# Substitutions in an antibody Fv against a phage gp6-like head-tail connector protein

## The starting design

The starting design was an antibody Fv modelled against a phage gp6-like head-tail connector protein.

Target sequence: MKMNATLFAQTKRQLDITWSDSDTDKKVKQIMSSAEGIISHQLGVKNFDFSEPGMENTLYHALCLYLWNNVELKTYYENYGELIQQTRAKHEVERMENADV

Starting Fv: VH: EVQLQQSGAEIVRSGASVKLSCAASGFTSNNIVIHWVKQRPEQGLEWIGWILIRDRTTAYAPKFQGKATMTADTSSNTAYLQLSRLTSEDTAVYFCNGIDLDGDSPYEEYWGQGTTLTVSS VL: DVLMTQTPLSLPVSLGDQASISCRSSQSLLSANGNNKLEWYLQKPGQSPKLLIYKASNRASGVPDRFSGSGSGTDFTLKISRVEAEDLGVYYCFQDLHDPPTFGGGTKLEIK

Predicted starting complex, target first:
Amino acid sequence: MKMNATLFAQTKRQLDITWSDSDTDKKVKQIMSSAEGIISHQLGVKNFDFSEPGMENTLYHALCLYLWNNVELKTYYENYGELIQQTRAKHEVERMENADV
Amino acid sequence: EVQLQQSGAEIVRSGASVKLSCAASGFTSNNIVIHWVKQRPEQGLEWIGWILIRDRTTAYAPKFQGKATMTADTSSNTAYLQLSRLTSEDTAVYFCNGIDLDGDSPYEEYWGQGTTLTVSS
Amino acid sequence: DVLMTQTPLSLPVSLGDQASISCRSSQSLLSANGNNKLEWYLQKPGQSPKLLIYKASNRASGVPDRFSGSGSGTDFTLKISRVEAEDLGVYYCFQDLHDPPTFGGGTKLEIK
Repeated sequence: MKMNATLFAQTKRQLDITWSDSDTDKKVKQIMSSAEGIISHQLGVKNFDFSEPGMENTLYHALCLYLWNNVELKTYYENYGELIQQTRAKHEVERMENADV
Repeated sequence: EVQLQQSGAEIVRSGASVKLSCAASGFTSNNIVIHWVKQRPEQGLEWIGWILIRDRTTAYAPKFQGKATMTADTSSNTAYLQLSRLTSEDTAVYFCNGIDLDGDSPYEEYWGQGTTLTVSS
Repeated sequence: DVLMTQTPLSLPVSLGDQASISCRSSQSLLSANGNNKLEWYLQKPGQSPKLLIYKASNRASGVPDRFSGSGSGTDFTLKISRVEAEDLGVYYCFQDLHDPPTFGGGTKLEIK
């Protein structure tokens, strides 16, 4: 039973949050939901497990940090745009290879 | 020797509340997720929710919101499941399941022995 | 909620037989990572459930190689190549891709 507990714990660690209260946990969950939607759209994926190691995990947690600190998304894209495009291209290649089978 | 020791069987009146416990021992840290699972003979297994022992963060299945309240005592590595406004539908065996989030594998799972709850009218 | 349908509900076998248990989900369990987020549990009589198979086909630690899982998407199978007496109990499939995670209704393995 892995479920989203791992990703939640990773995200709190990335954000340096070592406490729990209703307002903090709700805000973290809202940020995680927003980041999931944004990164999934950018990478062209659905139902991705972002807790697994990889470029997708890096992009997800970086976006969570930017959202937590109210940093503009254009700054995120400036810093991570190349990694986003590389990761998207990886998923596009994998879809083409699976379609030829 | 990792163990999850659950509290003993309970018989409780309809309308009352009960608090079940799951004590973790032998884990090397308090970075433990505890899942709670309900088992009724004819309904099989149902996931209730999880709690992170270290910071007491929870998540619940929608069916159990308002019915179940999970808490934890970080100093004793003990998780608790409180069930409120008990009815005959709450008569079940309740299991806890634990995973060390700092361990080698998230598939190294430990199970408590289960606690039988009987709700009498 | 994702519905998990197991067949058969009861499976009587003789010792040494092959056994096969089916699990069907109402939604795909294949993540974009390429992992099927399906697990198999065995609950022996009077015991707690124990993990047998994770990610559809990986055996958990200490699980004998006579247990094998297969399938992808919505259709999954657990096979036991030669049933032993200690294999008796109820087998549950479980998905944790879709919130909330859900169990199948169970399959009781019985010795004739």

All structures and binding effects described here were predicted, not measured. Residues are numbered sequentially along each chain, without a standard antibody scheme.

The target's N-terminal M1 sat between the two variable domains, with light-chain D96 hydrogen-bonded to the backbone of target K2 and M3. On one side, heavy-chain W50 lay against target A5 and F8, while heavy-chain D55 and D102 formed salt bridges with K12 and R13 of the same target helix. On the other, light-chain CDR-L1 followed the target loop around N47, and light-chain K37 and K55 paired with target D49 and E52.

Each mutant was built on and compared with the baseline, meaning the best design up to that point.

## Heavy-chain N97M / light-chain N33H

The N97M/N33H mutant scored far below the starting design. Light-chain N33 had rested against target F48 and D49 and hydrogen-bonded to the D49 backbone, whereas heavy-chain N97 had only grazed target M1. The mutant could not be placed reliably on the target, so its contacts offered no explanation, and neither substitution could be singled out.

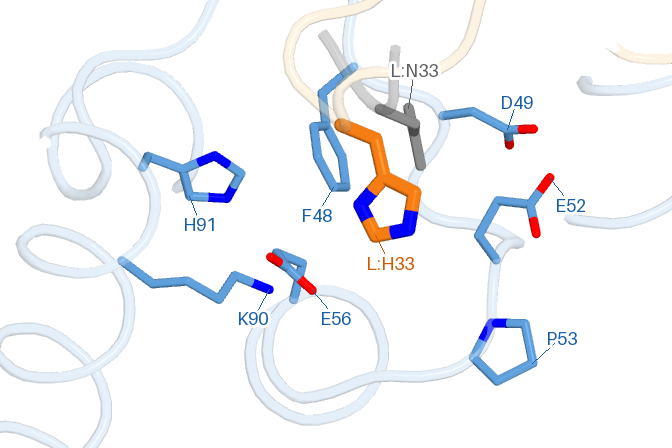
Light-chain N33H near target F48, D49 and E52, with the old side chain gray, the new one orange and target residues blue. In every panel, a dashed line is a polar contact in that particular model; the text goes by what most predictions agree on, which may be fewer bonds.

## Light-chain A32G

With A32G, the Fv was expected to be a stronger binder, and it became the baseline. Alanine had touched target V45 and F48 while making a backbone-to-backbone hydrogen bond with N47. Glycine gave up that packing but bonded to the backbones of both K46 and N47. Lacking a side chain, it probably let the two main chains fit together more closely.

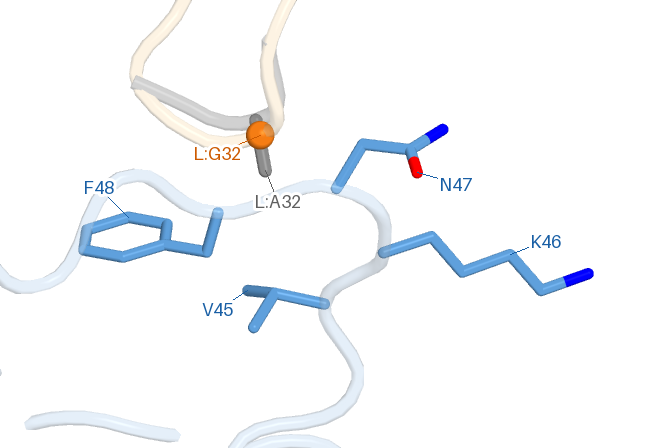
Light-chain A32G beside target V45, K46, N47 and F48.

## Light-chain G32H/D96E

G32H/D96E scored far below the new baseline. Histidine restored packing against target V45 and F48 and still hydrogen-bonded to K46 and N47. Glutamate reached target M1 and bonded to the K2 and M3 backbone, although light-chain P101 lost touch with M3. These contacts did not explain so large a drop, a reminder that a fuller-looking interface need not score higher.

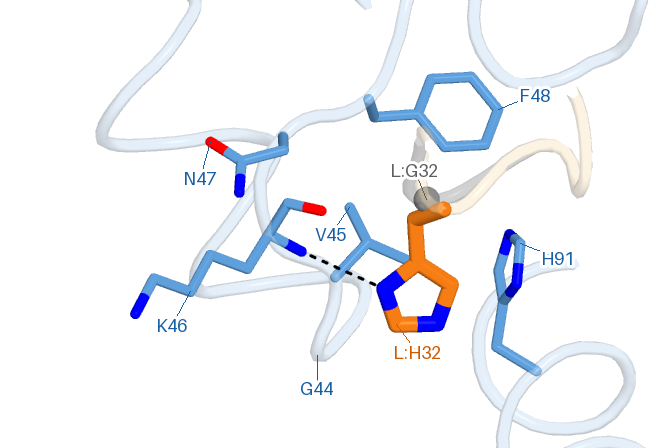
Light-chain G32H with target G44 through F48 and H91.

## Light-chain K55R/D96Y

Combining K55R with D96Y left the score about level, and the baseline stood. Arginine did not keep the lysine's salt bridge to target E52. Tyrosine lay against target K2 and M3 without the aspartate's hydrogen bond to the K2 backbone. New packing, including heavy-chain I99 against target M1, may have offset the lost polar contacts.

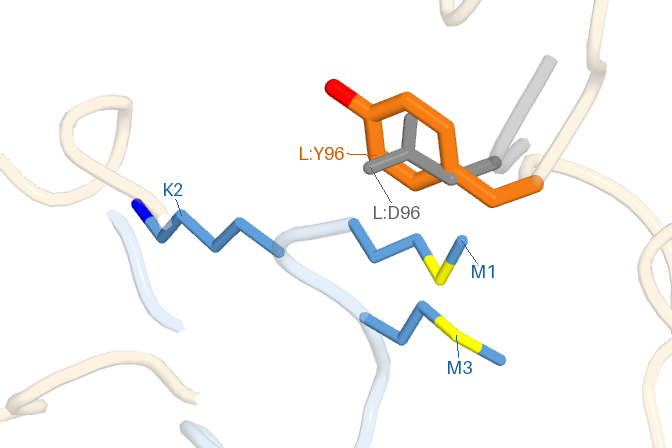
Light-chain D96Y next to target M1, K2 and M3.

## Heavy-chain P106M / light-chain D96V

P106M/D96V scored about the same as the baseline and was not kept. Heavy-chain P106 had leaned on target K2, but methionine only brushed T6. Valine at light-chain 96 lost both the bond to the target K2 backbone and the packing against M3. The original contacts at these positions therefore seemed dispensable.

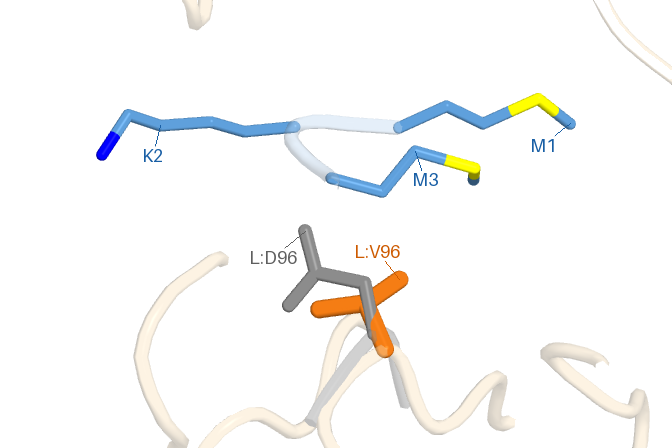
Light-chain D96V next to target M1, K2 and M3.

## Heavy-chain T57Y

T57Y was expected to give a weaker binder. Threonine had touched target F8 and hydrogen-bonded to K12. Tyrosine stayed against F8 and reached D25, but the K12 bond disappeared, as did packing between heavy-chain D55 and target S20. The ring probably carried its hydroxyl too far out to serve the lysine.

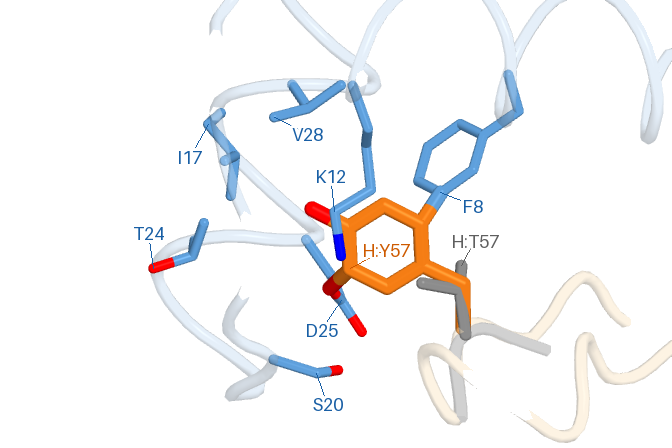
Heavy-chain T57Y among target F8, K12, S20 and D25.

## Light-chain S31L/H98F

The S31L/H98F pair scored far below the baseline. Both original residues had made only glancing contact with the target loop around N47. Leucine settled against N47, while phenylalanine found no lasting partner. Nearby, light-chain N33 lost its packing and hydrogen bond with target D49. That disturbance may have outweighed new heavy-chain contacts with target T6 and S20, though either substitution could have caused it.

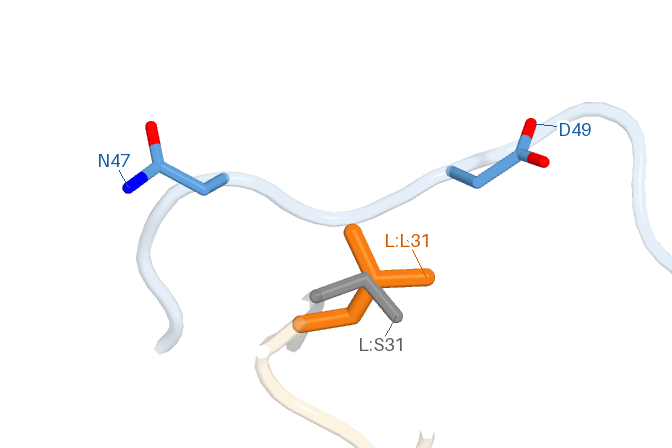
Light-chain S31L near target N47 and D49.

## Heavy-chain Y107D / light-chain G32I

For Y107D/G32I, the prediction was a much weaker binder. Heavy-chain Y107 had scarcely reached target K2, whereas light-chain G32 had bonded to the backbones of target K46 and N47. No dependable model of the mutant complex emerged. A branched side chain might have obstructed that backbone pairing, but the added heavy-chain charge could also have contributed.

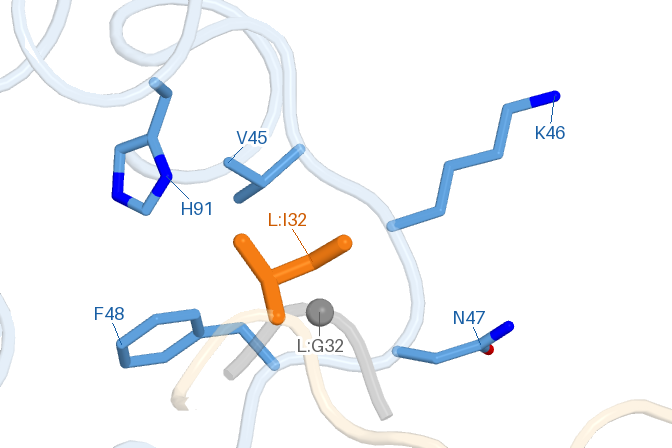
Light-chain G32I with target V45 through F48 and H91.

## Heavy-chain R56G / light-chain K37R

R56G/K37R scored above the baseline, and both substitutions were carried forward with light-chain A32G. Light-chain K37 had paired with target D49 while sitting close to the positive target K2. Arginine preserved the salt bridge without that close approach, plausibly easing repulsion. Heavy-chain 56 remained at the fringe of target S20, and neighbouring D55 lost its backbone hydrogen bond to that serine. The gain could not be assigned to either substitution alone.

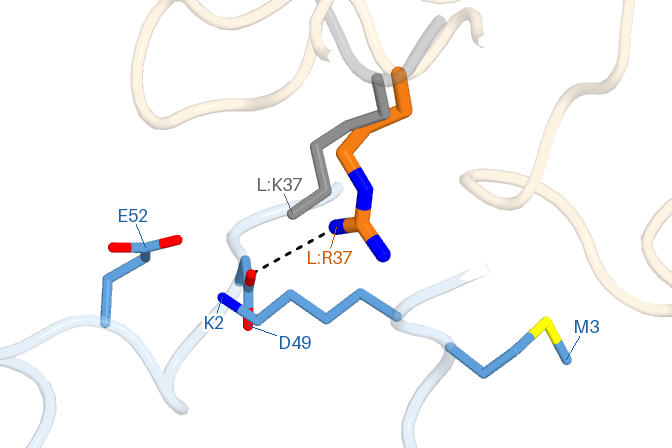
Light-chain K37R among target K2, M3, D49 and E52.

## Heavy-chain T57S/N97L

The T57S/N97L mutant was expected to be a stronger binder and replaced the baseline. Serine kept the hydrogen bond to target K12 and lay against F8, which threonine had no longer done in the preceding baseline. Heavy-chain L52 also met F8, suggesting a closer fit around the ring. Leucine at 97 lost the asparagine's faint contact with target M1, and some other heavy-chain packing on M1 through M3 fell away. Any contribution from leucine was presumably indirect, and the two effects were not separated.

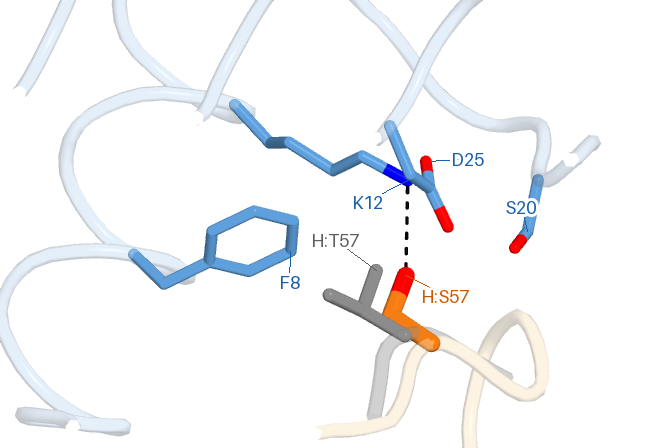
Heavy-chain T57S among target F8, K12, S20 and D25.

## Heavy-chain G56A / light-chain S31R

G56A/S31R scored far below this baseline. Alanine, like glycine, hardly met target S20, while arginine replaced the serine's marginal contacts with a salt bridge to target D49. However, light-chain N33 no longer rested against D49, heavy-chain S57 lost its bond to target K12, and heavy-chain W47 left target M3. The new charge pair apparently could not repay those losses.

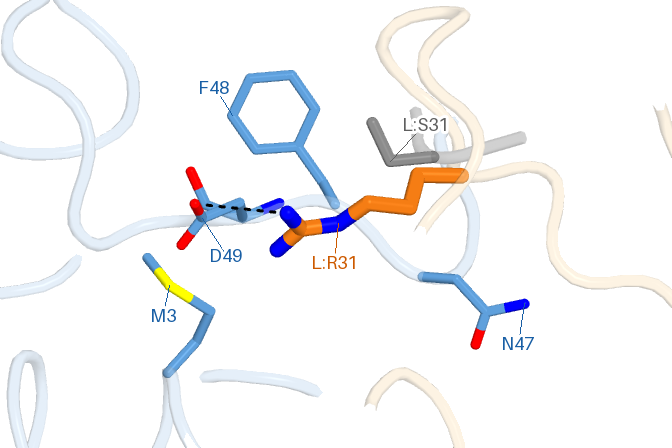
Light-chain S31R with target M3, N47, F48 and D49.

## Heavy-chain G56N / light-chain N33D

Together, G56N and N33D gave a predicted weaker binder. Heavy-chain 56 stayed peripheral to target S20. Light-chain N33 had hydrogen-bonded to target E52 and the D49 backbone; aspartate kept the F48 contact but lost those bonds and placed a negative charge beside D49. Exchanging a hydrogen-bond donor for a carboxylate at this acidic patch was the likelier cause, though it was not tested alone.

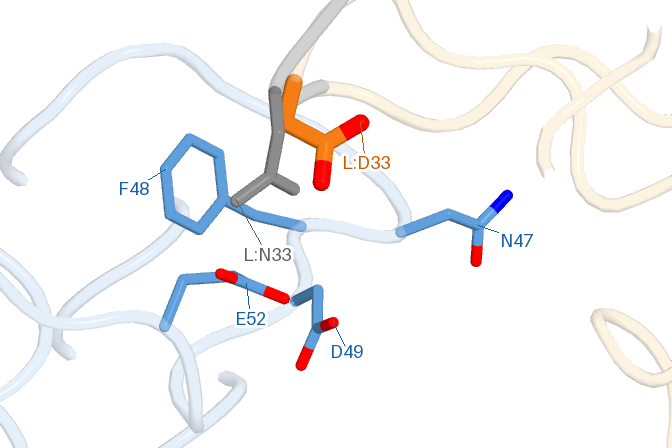
Light-chain N33D beside target N47, F48, D49 and E52.

## Heavy-chain S57T / light-chain S31T

S57T/S31T scored below the baseline. Each threonine reproduced its serine's contacts: heavy-chain 57 still engaged target F8 and K12, and light-chain 31 still skimmed target K46 and N47. Heavy-chain L52, however, lost its packing against F8. This fitted the idea that serine left more room around the ring, although the light-chain substitution may have shared the cost.

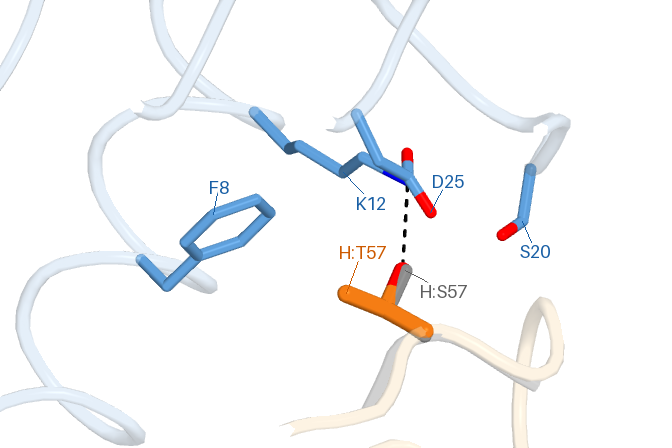
Heavy-chain S57T among target F8, K12, S20 and D25.

## Heavy-chain D55L

D55L scored level with the baseline and was not adopted. Aspartate had formed a salt bridge with target K12 and touched W19 and S20. Leucine instead lay against K12 and T18 and made a backbone hydrogen bond to S20, while heavy-chain S57 gained bonds to target S20 and D25. These contacts appeared to compensate for the missing salt bridge.

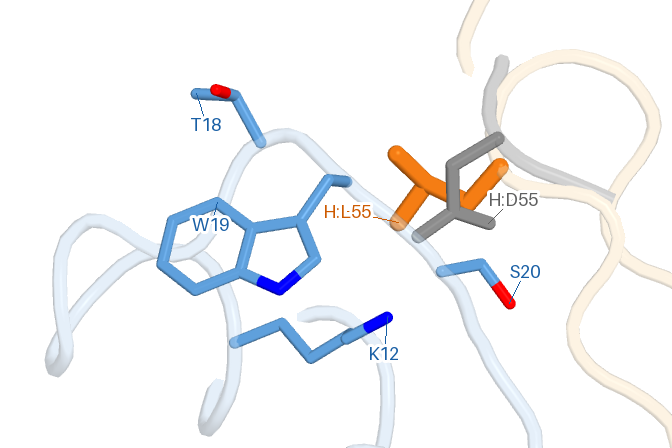
Heavy-chain D55L near target K12, T18, W19 and S20.

## Heavy-chain S57D

The S57D mutant was expected to be a weaker binder. Aspartate retained contact with target F8, turned the K12 hydrogen bond into a salt bridge and bonded to S20. It also came close to the negative target D25, and heavy-chain D55 lost its packing against target W19. Repulsion and the cost of partly burying a charge probably exceeded the benefit.

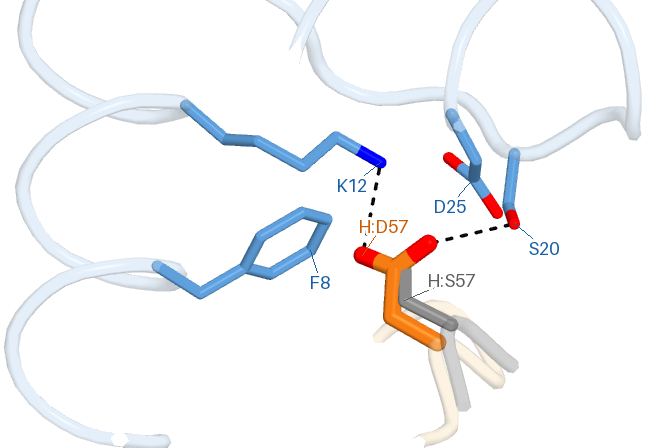
Heavy-chain S57D among target F8, K12, S20 and D25.

## The final design: heavy-chain R56G/T57S/N97L and light-chain A32G/K37R

The best design was the baseline established by heavy-chain T57S/N97L. It scored far above the start, and its interface was predicted with confidence.

Final Fv: VH: EVQLQQSGAEIVRSGASVKLSCAASGFTSNNIVIHWVKQRPEQGLEWIGWILIRDGSTAYAPKFQGKATMTADTSSNTAYLQLSRLTSEDTAVYFCLGIDLDGDSPYEEYWGQGTTLTVSS VL: DVLMTQTPLSLPVSLGDQASISCRSSQSLLSGNGNNRLEWYLQKPGQSPKLLIYKASNRASGVPDRFSGSGSGTDFTLKISRVEAEDLGVYYCFQDLHDPPTFGGGTKLEIK

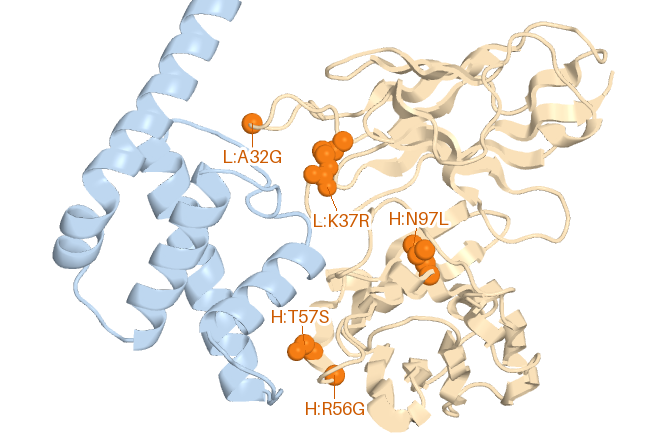
The final complex, with the target pale blue, the Fv pale orange and side chains that differ from the start as orange spheres.

## What this target wants from a binder

Along the target loop from K46 to E52, the predictions favored glycine at light-chain 32 for backbone pairing, a neutral hydrogen-bond donor such as asparagine at 33, and a positive side chain at 37, arginine in the best design, facing target D49.

At the target helix, they favored heavy-chain W50 and L52 around F8, with a small, neutral hydroxyl at heavy-chain 57 reaching K12. Heavy-chain D102 paired with target R13, and light-chain D99 held the target's N-terminal backbone. The roles of W50, L52, D102 and D99 rested on the models alone, since none was varied. Heavy-chain 55 accepted either aspartate or leucine, and light-chain 96 tolerated tyrosine or valine in paired substitutions.

The predictions disfavored a bulky ring or a negative charge at heavy-chain 57. Every mutant that enlarged light-chain S31 or G32, or replaced N33, also scored lower, although each carried a second substitution. Overall, they favored small side chains where the Fv approached the target closely, and no added acid beside target D25 or D49.